# Fitting a nanobody to the helices of an Hpt domain

This site on a bacterial Hpt domain-containing protein poses a mixed chemical problem. Its helices expose methionine, leucine, valine and tyrosine side chains alongside a scattering of acidic ones. A binder has to cover the greasy surface closely without stranding those charges away from water.

The target sequence: MTGDGLSSPVDLSYLQEYTDGDTEMIASLLDVFRETVSESLEVLKSAIQDPSMASWKSAAHKLKGAAGYVGATHMKALCDTAQNMDEGTLEEKQARFNEILYSYERVTLFLKERKL

The starting binder, a 125-residue nanobody: QVQLVESGGGVVQTGDSLMLSCTVSGHTFGIIILGWFRQTPRKQREFVAAIKWNGARTIYGNSVKGRFTVSRDNAKNMVYLRMNSLKPEDTAVYFCAVFRLGTDSSGDTVIKVYWGQGTQVTVSS

In silico complex, binder last:
Amino acid sequence: MTGDGLSSPVDLSYLQEYTDGDTEMIASLLDVFRETVSESLEVLKSAIQDPSMASWKSAAHKLKGAAGYVGATHMKALCDTAQNMDEGTLEEKQARFNEILYSYERVTLFLKERKL
Amino acid sequence: QVQLVESGGGVVQTGDSLMLSCTVSGHTFGIIILGWFRQTPRKQREFVAAIKWNGARTIYGNSVKGRFTVSRDNAKNMVYLRMNSLKPEDTAVYFCAVFRLGTDSSGDTVIKVYWGQGTQVTVSS
């Protein structure tokens, strides 16, 4: 049970399709996903203070792509919202960052529960 | 498109070493993992080894761990599989495969997988 009533944070069928269910290749793709997300979250966080939206949009785009290919559709949607911001206050960017970070924490917990 | 050409296969004796190469050409932007797989007649394809395209992280199938080493040379667009202590059960067609980021018809990021044609390795007892 999800405890919050939301759908699963990851649809593993995406990864299963690419790999024909090979658990070693699924693990390898998830390692790439985690590295990409970790790096892009640091860039997104740093971009909160930057009056230019260029780094913000670039990091959000990378996060959206990574969330997409692993089947993290809720996280992907949050990243899409962040990517589409043409401007934002520090407070607005902080809120979007916090939502994305929380969604990634849910993805991480889901994967950990499945020993991924 | 990505094109993969394996080479280095052949007939060797039990205990020998062999190095396979995979030349990667075409649209190589977005490659994230290169893997080696092998197949014998009447069996499903078996994972052998994988390496991240940008990094040193490697992973190996249990049957080859400690005997095989995967490596890469991005300047030459090549990936290698060094196979030591070969056994008759390593006899197979070896394929390299590339996992590449791409986009689907909706513009969403997906993984696309490309396969080489394979190279035969035969280990005599």

Numbering is sequential along each chain, with no antibody scheme. Every structure and effect on binding here is computed, not measured. Each variant mutates the binder and is compared with the incumbent, the best design so far.

## 1. Positions 33 and 99

Q: Ile33 in CDR1 rests against target Met25, Ser28, Leu29 and Val32, and Phe99 in CDR3 covers Met25 and Leu29. Do Ile33Leu and Phe99Val compromise recognition of the target?

A: Yes, predicted recognition is badly compromised, so the starting design stays. Leu33 keeps only target Ser28 and Leu29, and Val99 only Leu29. Binder Ile32 picks up target Tyr69, but Ile111 loses its backbone hydrogen bond to Tyr18. Both mutated positions let go of Met25, and uncovering that greasy side chain probably hurts.

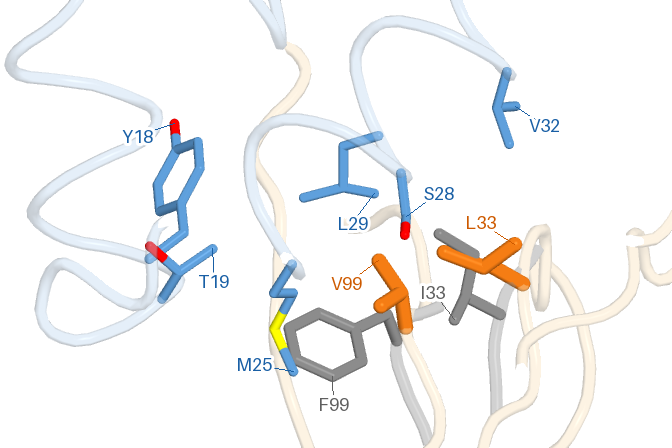
Ile33Leu and Phe99Val near target Met25, Leu29 and Val32, with old side chains gray, new ones orange and target residues blue. Throughout, dashed lines are the polar contacts of just the one model drawn; the description keeps to bonds found in a majority of the models.

## 2. Positions 32 and 33

Q: Ile32 in CDR1 touches target Leu29 and Val32, beside Ile33 on the same helix. True or false: Ile32Tyr with Ile33Gln would cost the binder some of its binding.

A: True, and the predicted loss is large. The variant has no reliable placement, so its contacts are unknown. A bulky ring and a polar amide may be poor substitutes for compact hydrocarbons here.

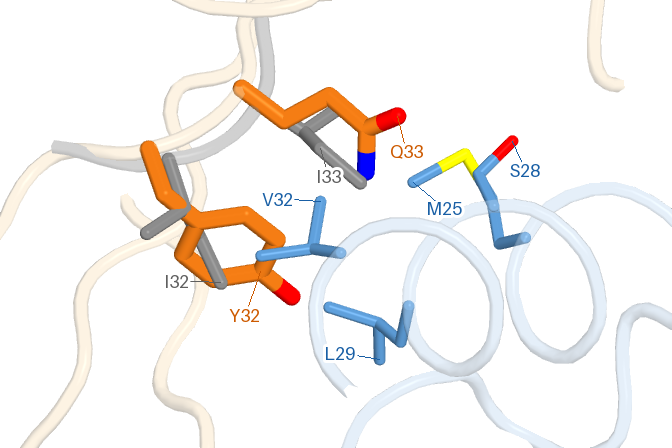
Ile32Tyr and Ile33Gln laid onto the earlier design's pose, near target Met25, Ser28, Leu29 and Val32.

## 3. Positions 32 and 110

Q: Ile32 leans on target Leu29 and Val32, while Val110 in CDR3 only grazes Tyr18 and Tyr69. Is Ile32Leu with Val110Ile harmful or helpful?

A: Helpful, the prediction says, and this variant becomes the incumbent. Leu32 touches target Val32 and Tyr69, and Ile110 settles against Tyr18. Moving a branch and adding a carbon may let these side chains reach the tyrosine rings better, though the credit cannot be divided.

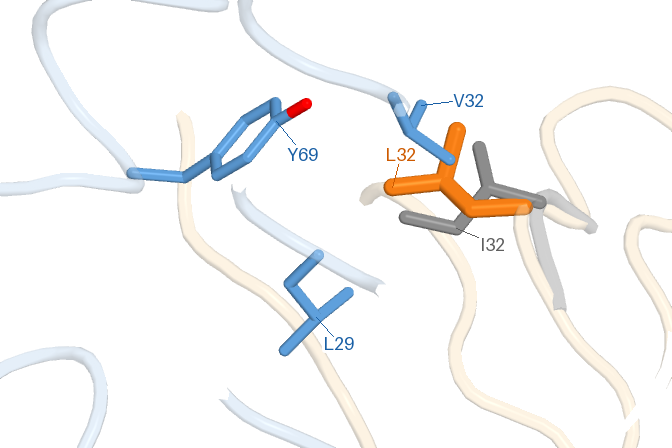
Ile32Leu with target Leu29, Val32 and Tyr69.

## 4. Positions 32 and 109

Q: Leu32 meets target Val32 and Tyr69, and Thr109 in CDR3 lies against Gly65. Do Leu32Tyr and Thr109Tyr compromise recognition?

A: Yes, severely in the model, and the incumbent stands. No dependable pose emerges. Glycine lets a partner come very close to a helix, so a ring at 109 may lack room. Tyr32 is also suspect, having now appeared twice in much weaker predictions.

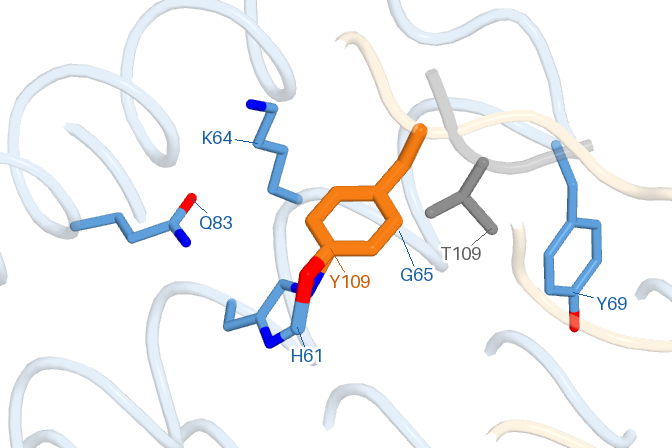
Thr109Tyr near target His61, Lys64, Gly65 and Tyr69.

## 5. Positions 108 and 109

Q: Asp108 in CDR3 forms a salt bridge with target Lys76, and Thr109 sits on Gly65. True or false: Asp108Tyr with Thr109Ser would give up some binding.

A: True, much of the predicted binding is lost, and both mutations are dropped. Tyr108 merely brushes target Lys76, and Ser109 contacts Gly68 in place of Gly65. The missing charge pair is a plausible cause, as is the loss of threonine's methyl group.

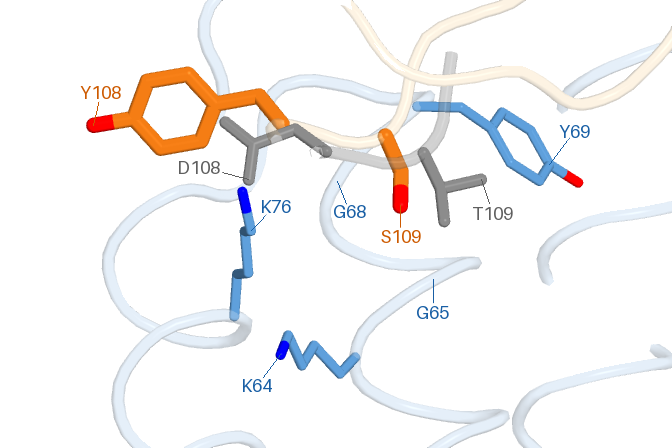
Asp108Tyr and Thr109Ser near target Gly65, Gly68 and Lys76.

## 6. Positions 33 and 109

Q: Ile33 spans target Met25, Ser28, Leu29 and Val32, and Thr109 touches Gly65. Is Ile33Val with Thr109Leu harmful or helpful?

A: Very harmful, by the computation, so nothing carries forward. The binder's position becomes uncertain. Valine removes a carbon from one contact while leucine adds bulk at another, and this variant alone cannot say which matters.

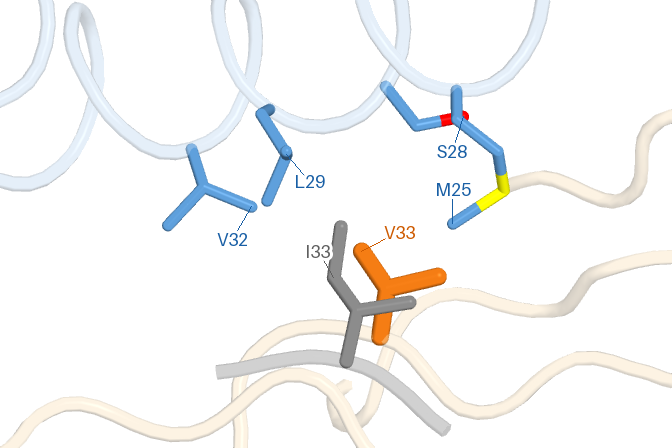
Ile33Val with target Met25, Ser28, Leu29 and Val32.

## 7. Positions 59 and 110

Q: Ile59 in CDR2 touches target Glu24 and Ser28, and Ile110 touches Tyr18. Do Ile59Thr and Ile110Leu compromise recognition?

A: No, predicted recognition is about the same, and the incumbent keeps its place. Thr59 stays against target Glu24 and hydrogen bonds to Ser28, while Leu110 still meets Tyr18. A new hydrogen bond need not bring a gain, since it often just replaces one with water.

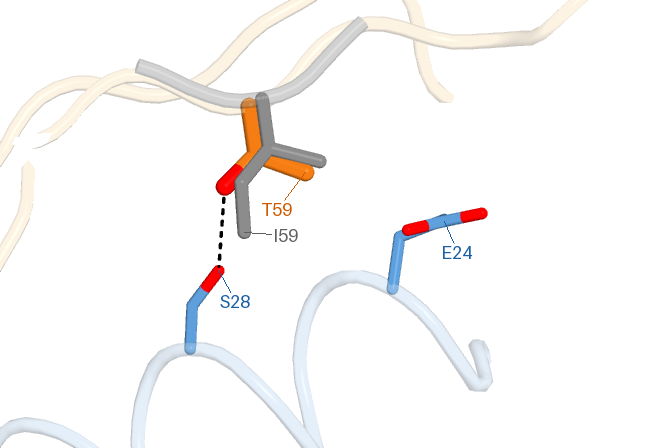
Ile59Thr with target Glu24 and Ser28.

## 8. Positions 99 and 101

Q: Phe99 covers target Thr19, Met25 and Leu29, and Leu101 in CDR3 leans on Tyr69. True or false: Phe99Arg with Leu101Phe would cost some binding.

A: True, predicted binding falls sharply, and the variant is set aside. It finds no convincing pose. Arginine would bring a charge into a largely nonpolar spot, which is likely costly, and the larger ring at 101 may add crowding.

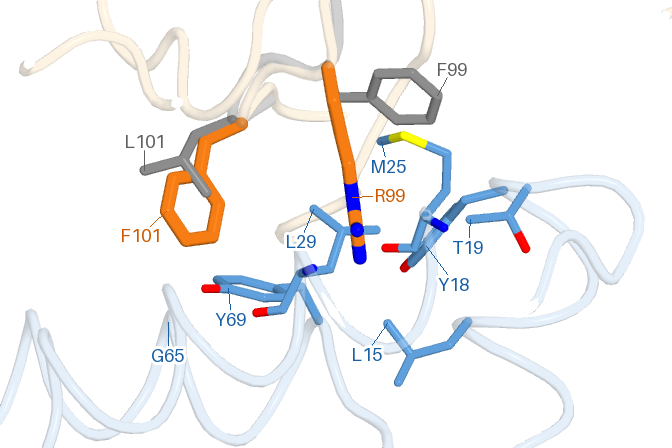
Phe99Arg and Leu101Phe laid onto the earlier design's pose, near target Thr19, Met25, Leu29 and Tyr69.

## 9. Positions 109 and 110

Q: Thr109 lies on target Gly65 and Ile110 on Tyr18. Is Thr109Tyr with Ile110Phe harmful or helpful?

A: Harmful, apparently, with a large predicted loss that leaves the incumbent in place. The model cannot settle on a docking. Neighboring aromatic rings may be more than this stretch of CDR3 can fit against the target.

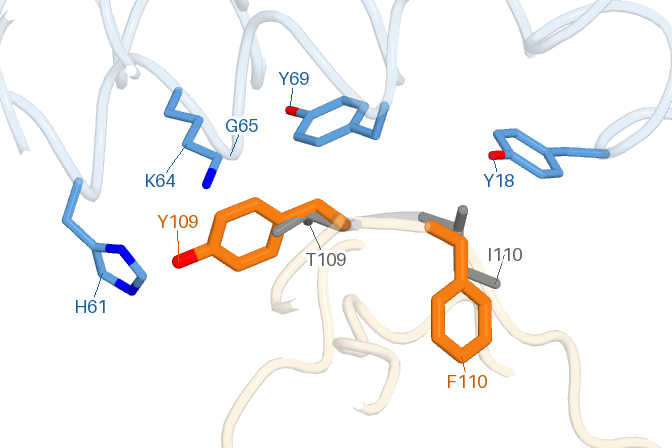
Thr109Tyr and Ile110Phe near target Tyr18, Gly65 and Tyr69.

## 10. Positions 33 and 110

Q: Ile33 rests on target Met25, Ser28, Leu29 and Val32, and Ile110 on Tyr18. Do Ile33Met and Ile110Met compromise recognition?

A: Yes, modelled recognition is far worse, and neither mutation is kept. There is no trustworthy pose to inspect. Methionine is greasy but unbranched and flexible, so the result hints that shape matters as well as hydrophobicity.

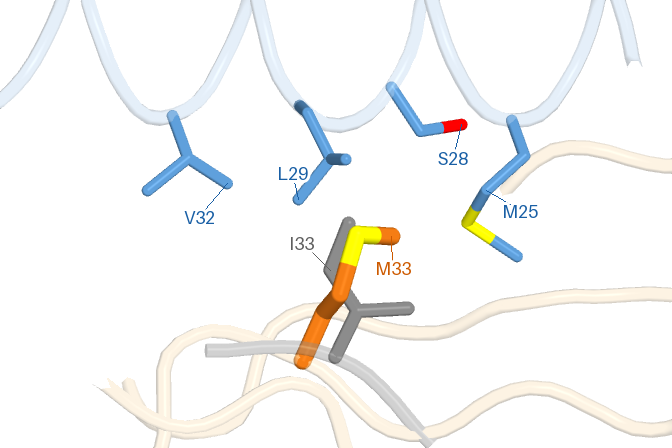
Ile33Met with target Met25, Ser28, Leu29 and Val32.

## 11. Positions 109 and 111

Q: Thr109 touches target Gly65, and Ile111 in CDR3 contacts Tyr18 and Tyr69. True or false: Thr109Phe with Ile111Leu would cost some binding.

A: True, the expected loss is heavy, so the incumbent holds. The binding mode is left unresolved. Another ring facing Gly65 could crowd the interface, or leucine's different branching could fit poorly among the target's tyrosines.

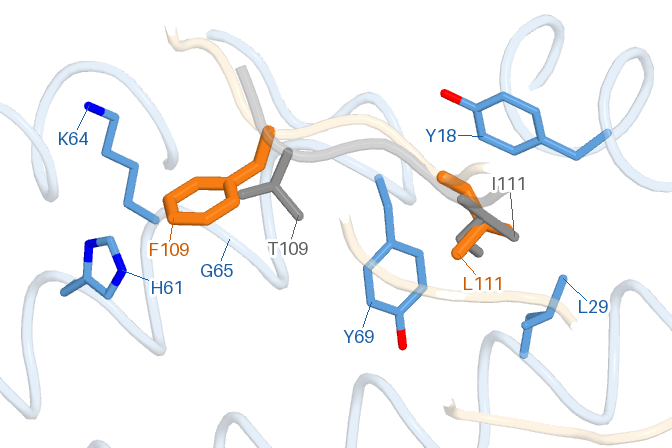
Thr109Phe and Ile111Leu near target Tyr18, Leu29, Gly65 and Tyr69.

## 12. Positions 54 and 55

Q: Asn54 and Gly55 in CDR2 make no lasting contact with the target. Is Asn54Arg with Gly55Ser harmful or helpful?

A: Helpful, according to the model, and this is the new incumbent. Arg54 forms a salt bridge with target Glu39, while Ser55 remains without a steady partner. Binder Phe47 loses touch with target Asp22. Arginine's long reach to an unused acid is the likeliest benefit, though serine could be influencing the loop's shape.

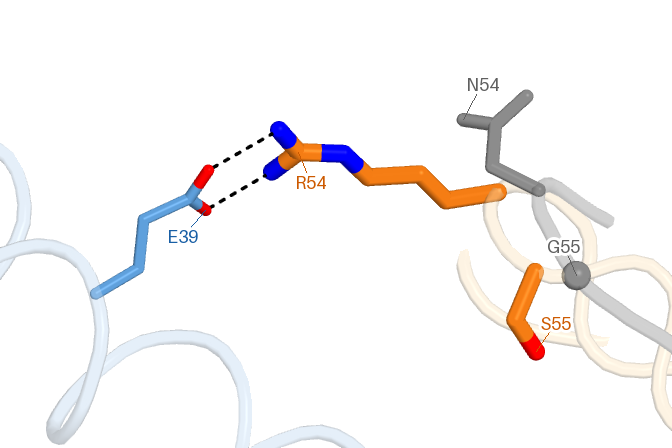
Asn54Arg and Gly55Ser with target Glu39.

## 13. Positions 32 and 111

Q: Leu32 touches target Leu29, Val32 and Tyr69, and Ile111 touches Tyr18, Leu29 and Tyr69. Do Leu32Asp and Ile111Leu compromise recognition?

A: Yes, predicted recognition suffers greatly, and both are discarded. No pose is credible enough to read. Aspartate would probably pay heavily to shed its water against this nonpolar patch. Leu111 shares the suspicion, but has never been tried alone.

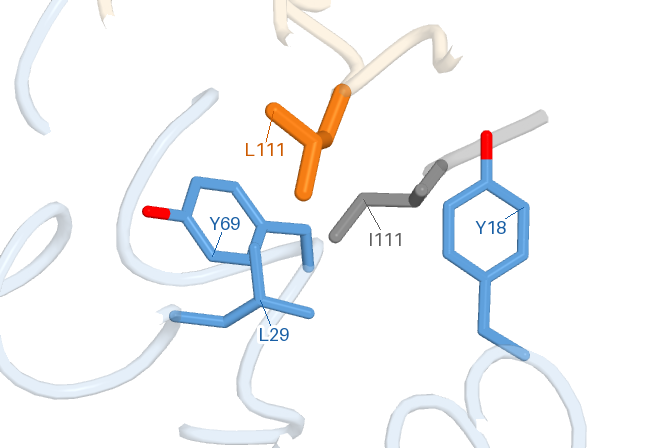
Ile111Leu with target Tyr18, Leu29 and Tyr69.

## 14. Positions 33 and 52

Q: Ile33 contacts target Met25, Ser28, Leu29 and Val32, while Lys52 in CDR2 touches Val32 and forms a salt bridge with Glu35. True or false: Ile33Val with Lys52Thr would cost some binding.

A: False; it gains predicted binding and becomes the incumbent. Val33 keeps target Met25, Ser28 and Leu29, and Thr52 keeps Val32 but loses the Glu35 bridge. Binder Arg57 gains contact and a salt bridge with target Asp31, Phe47 recovers Asp22, and Val113 leaves Tyr18.

The smaller side chains may let the binder settle a little differently, though the contacts do not fully explain the gain. Ile33Val also appeared in variant 6, which points to Thr109Leu as the trouble there, although the background differs too.

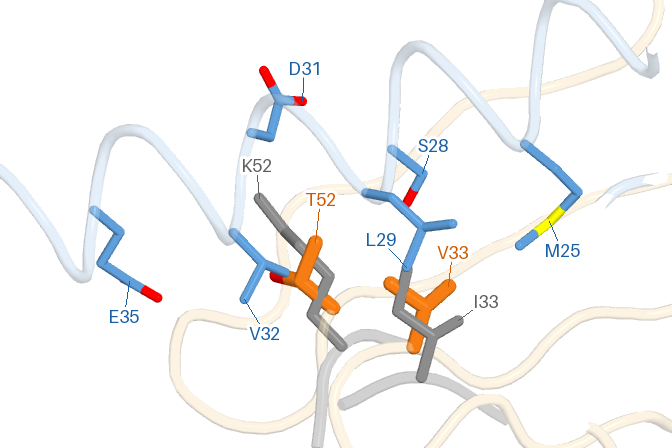
Ile33Val and Lys52Thr near target Met25, Leu29, Asp31, Val32 and Glu35.

## 15. Positions 32 and 33

Q: Leu32 lies against target Leu29, Val32 and Tyr69, and Val33 against Met25, Ser28 and Leu29. Is Leu32Arg with Val33Leu harmful or helpful?

A: Strongly harmful in the prediction, so the incumbent stays. The variant lacks a well-defined pose. Like aspartate, arginine at 32 would put a charge on greasy surface, and Leu33 may repeat the poorer coverage seen in variant 1.

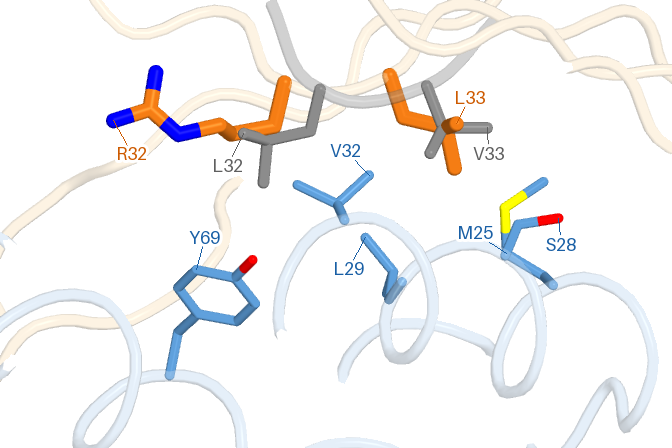
Leu32Arg and Val33Leu near target Met25, Leu29, Val32 and Tyr69.

## The resulting design

The best design overall is variant 14, which carries Ile32Leu, Ile33Val, Lys52Thr, Asn54Arg, Gly55Ser and Val110Ile. Its interface is modelled with confidence, and its predicted binding is far better than the starting design's.

Its sequence: QVQLVESGGGVVQTGDSLMLSCTVSGHTFGILVLGWFRQTPRKQREFVAAITWRSARTIYGNSVKGRFTVSRDNAKNMVYLRMNSLKPEDTAVYFCAVFRLGTDSSGDTIIKVYWGQGTQVTVSS

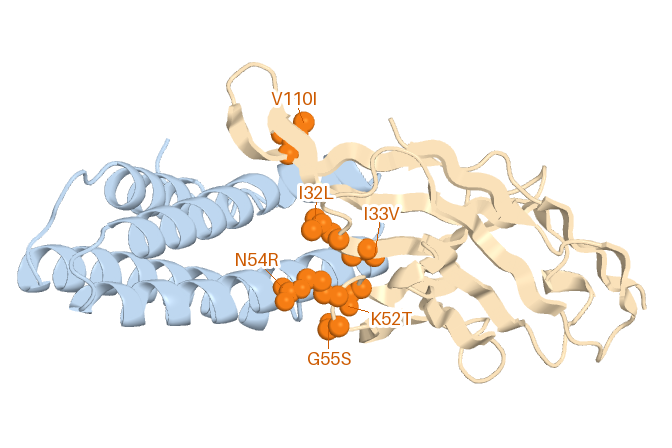
The whole final complex, with the target pale blue, the binder pale orange and side chains that differ from the start as orange spheres.

## What this target wants

The predictions favor close nonpolar cover of target Tyr18, Met25, Leu29, Val32 and Tyr69. On the binder, that means leucine or isoleucine at 32 and 110, valine or isoleucine at 33, and keeping Phe99, Leu101 and Ile111. Framework Phe37 and Phe47 help cover target Met25, and Thr109 supplies a compact side chain facing Gly65. Position 59 seems to accept isoleucine or threonine.

Around that patch, the favored design pairs binder Arg45 with target Asp20, Arg57 with Asp31, Arg54 with Glu39 and Asp108 with Lys76. The bridge from position 52 to target Glu35 appears dispensable.

The predictions disfavor charge or tyrosine at binder position 32, leucine, methionine or glutamine at 33, and replacing Phe99, Asp108, Thr109 or Ile111. Since every mutation came with a partner, these warnings are inferences. The safest reading is to keep the greasy center compact and uncharged, and to add charge where it can reach a partner at the edge.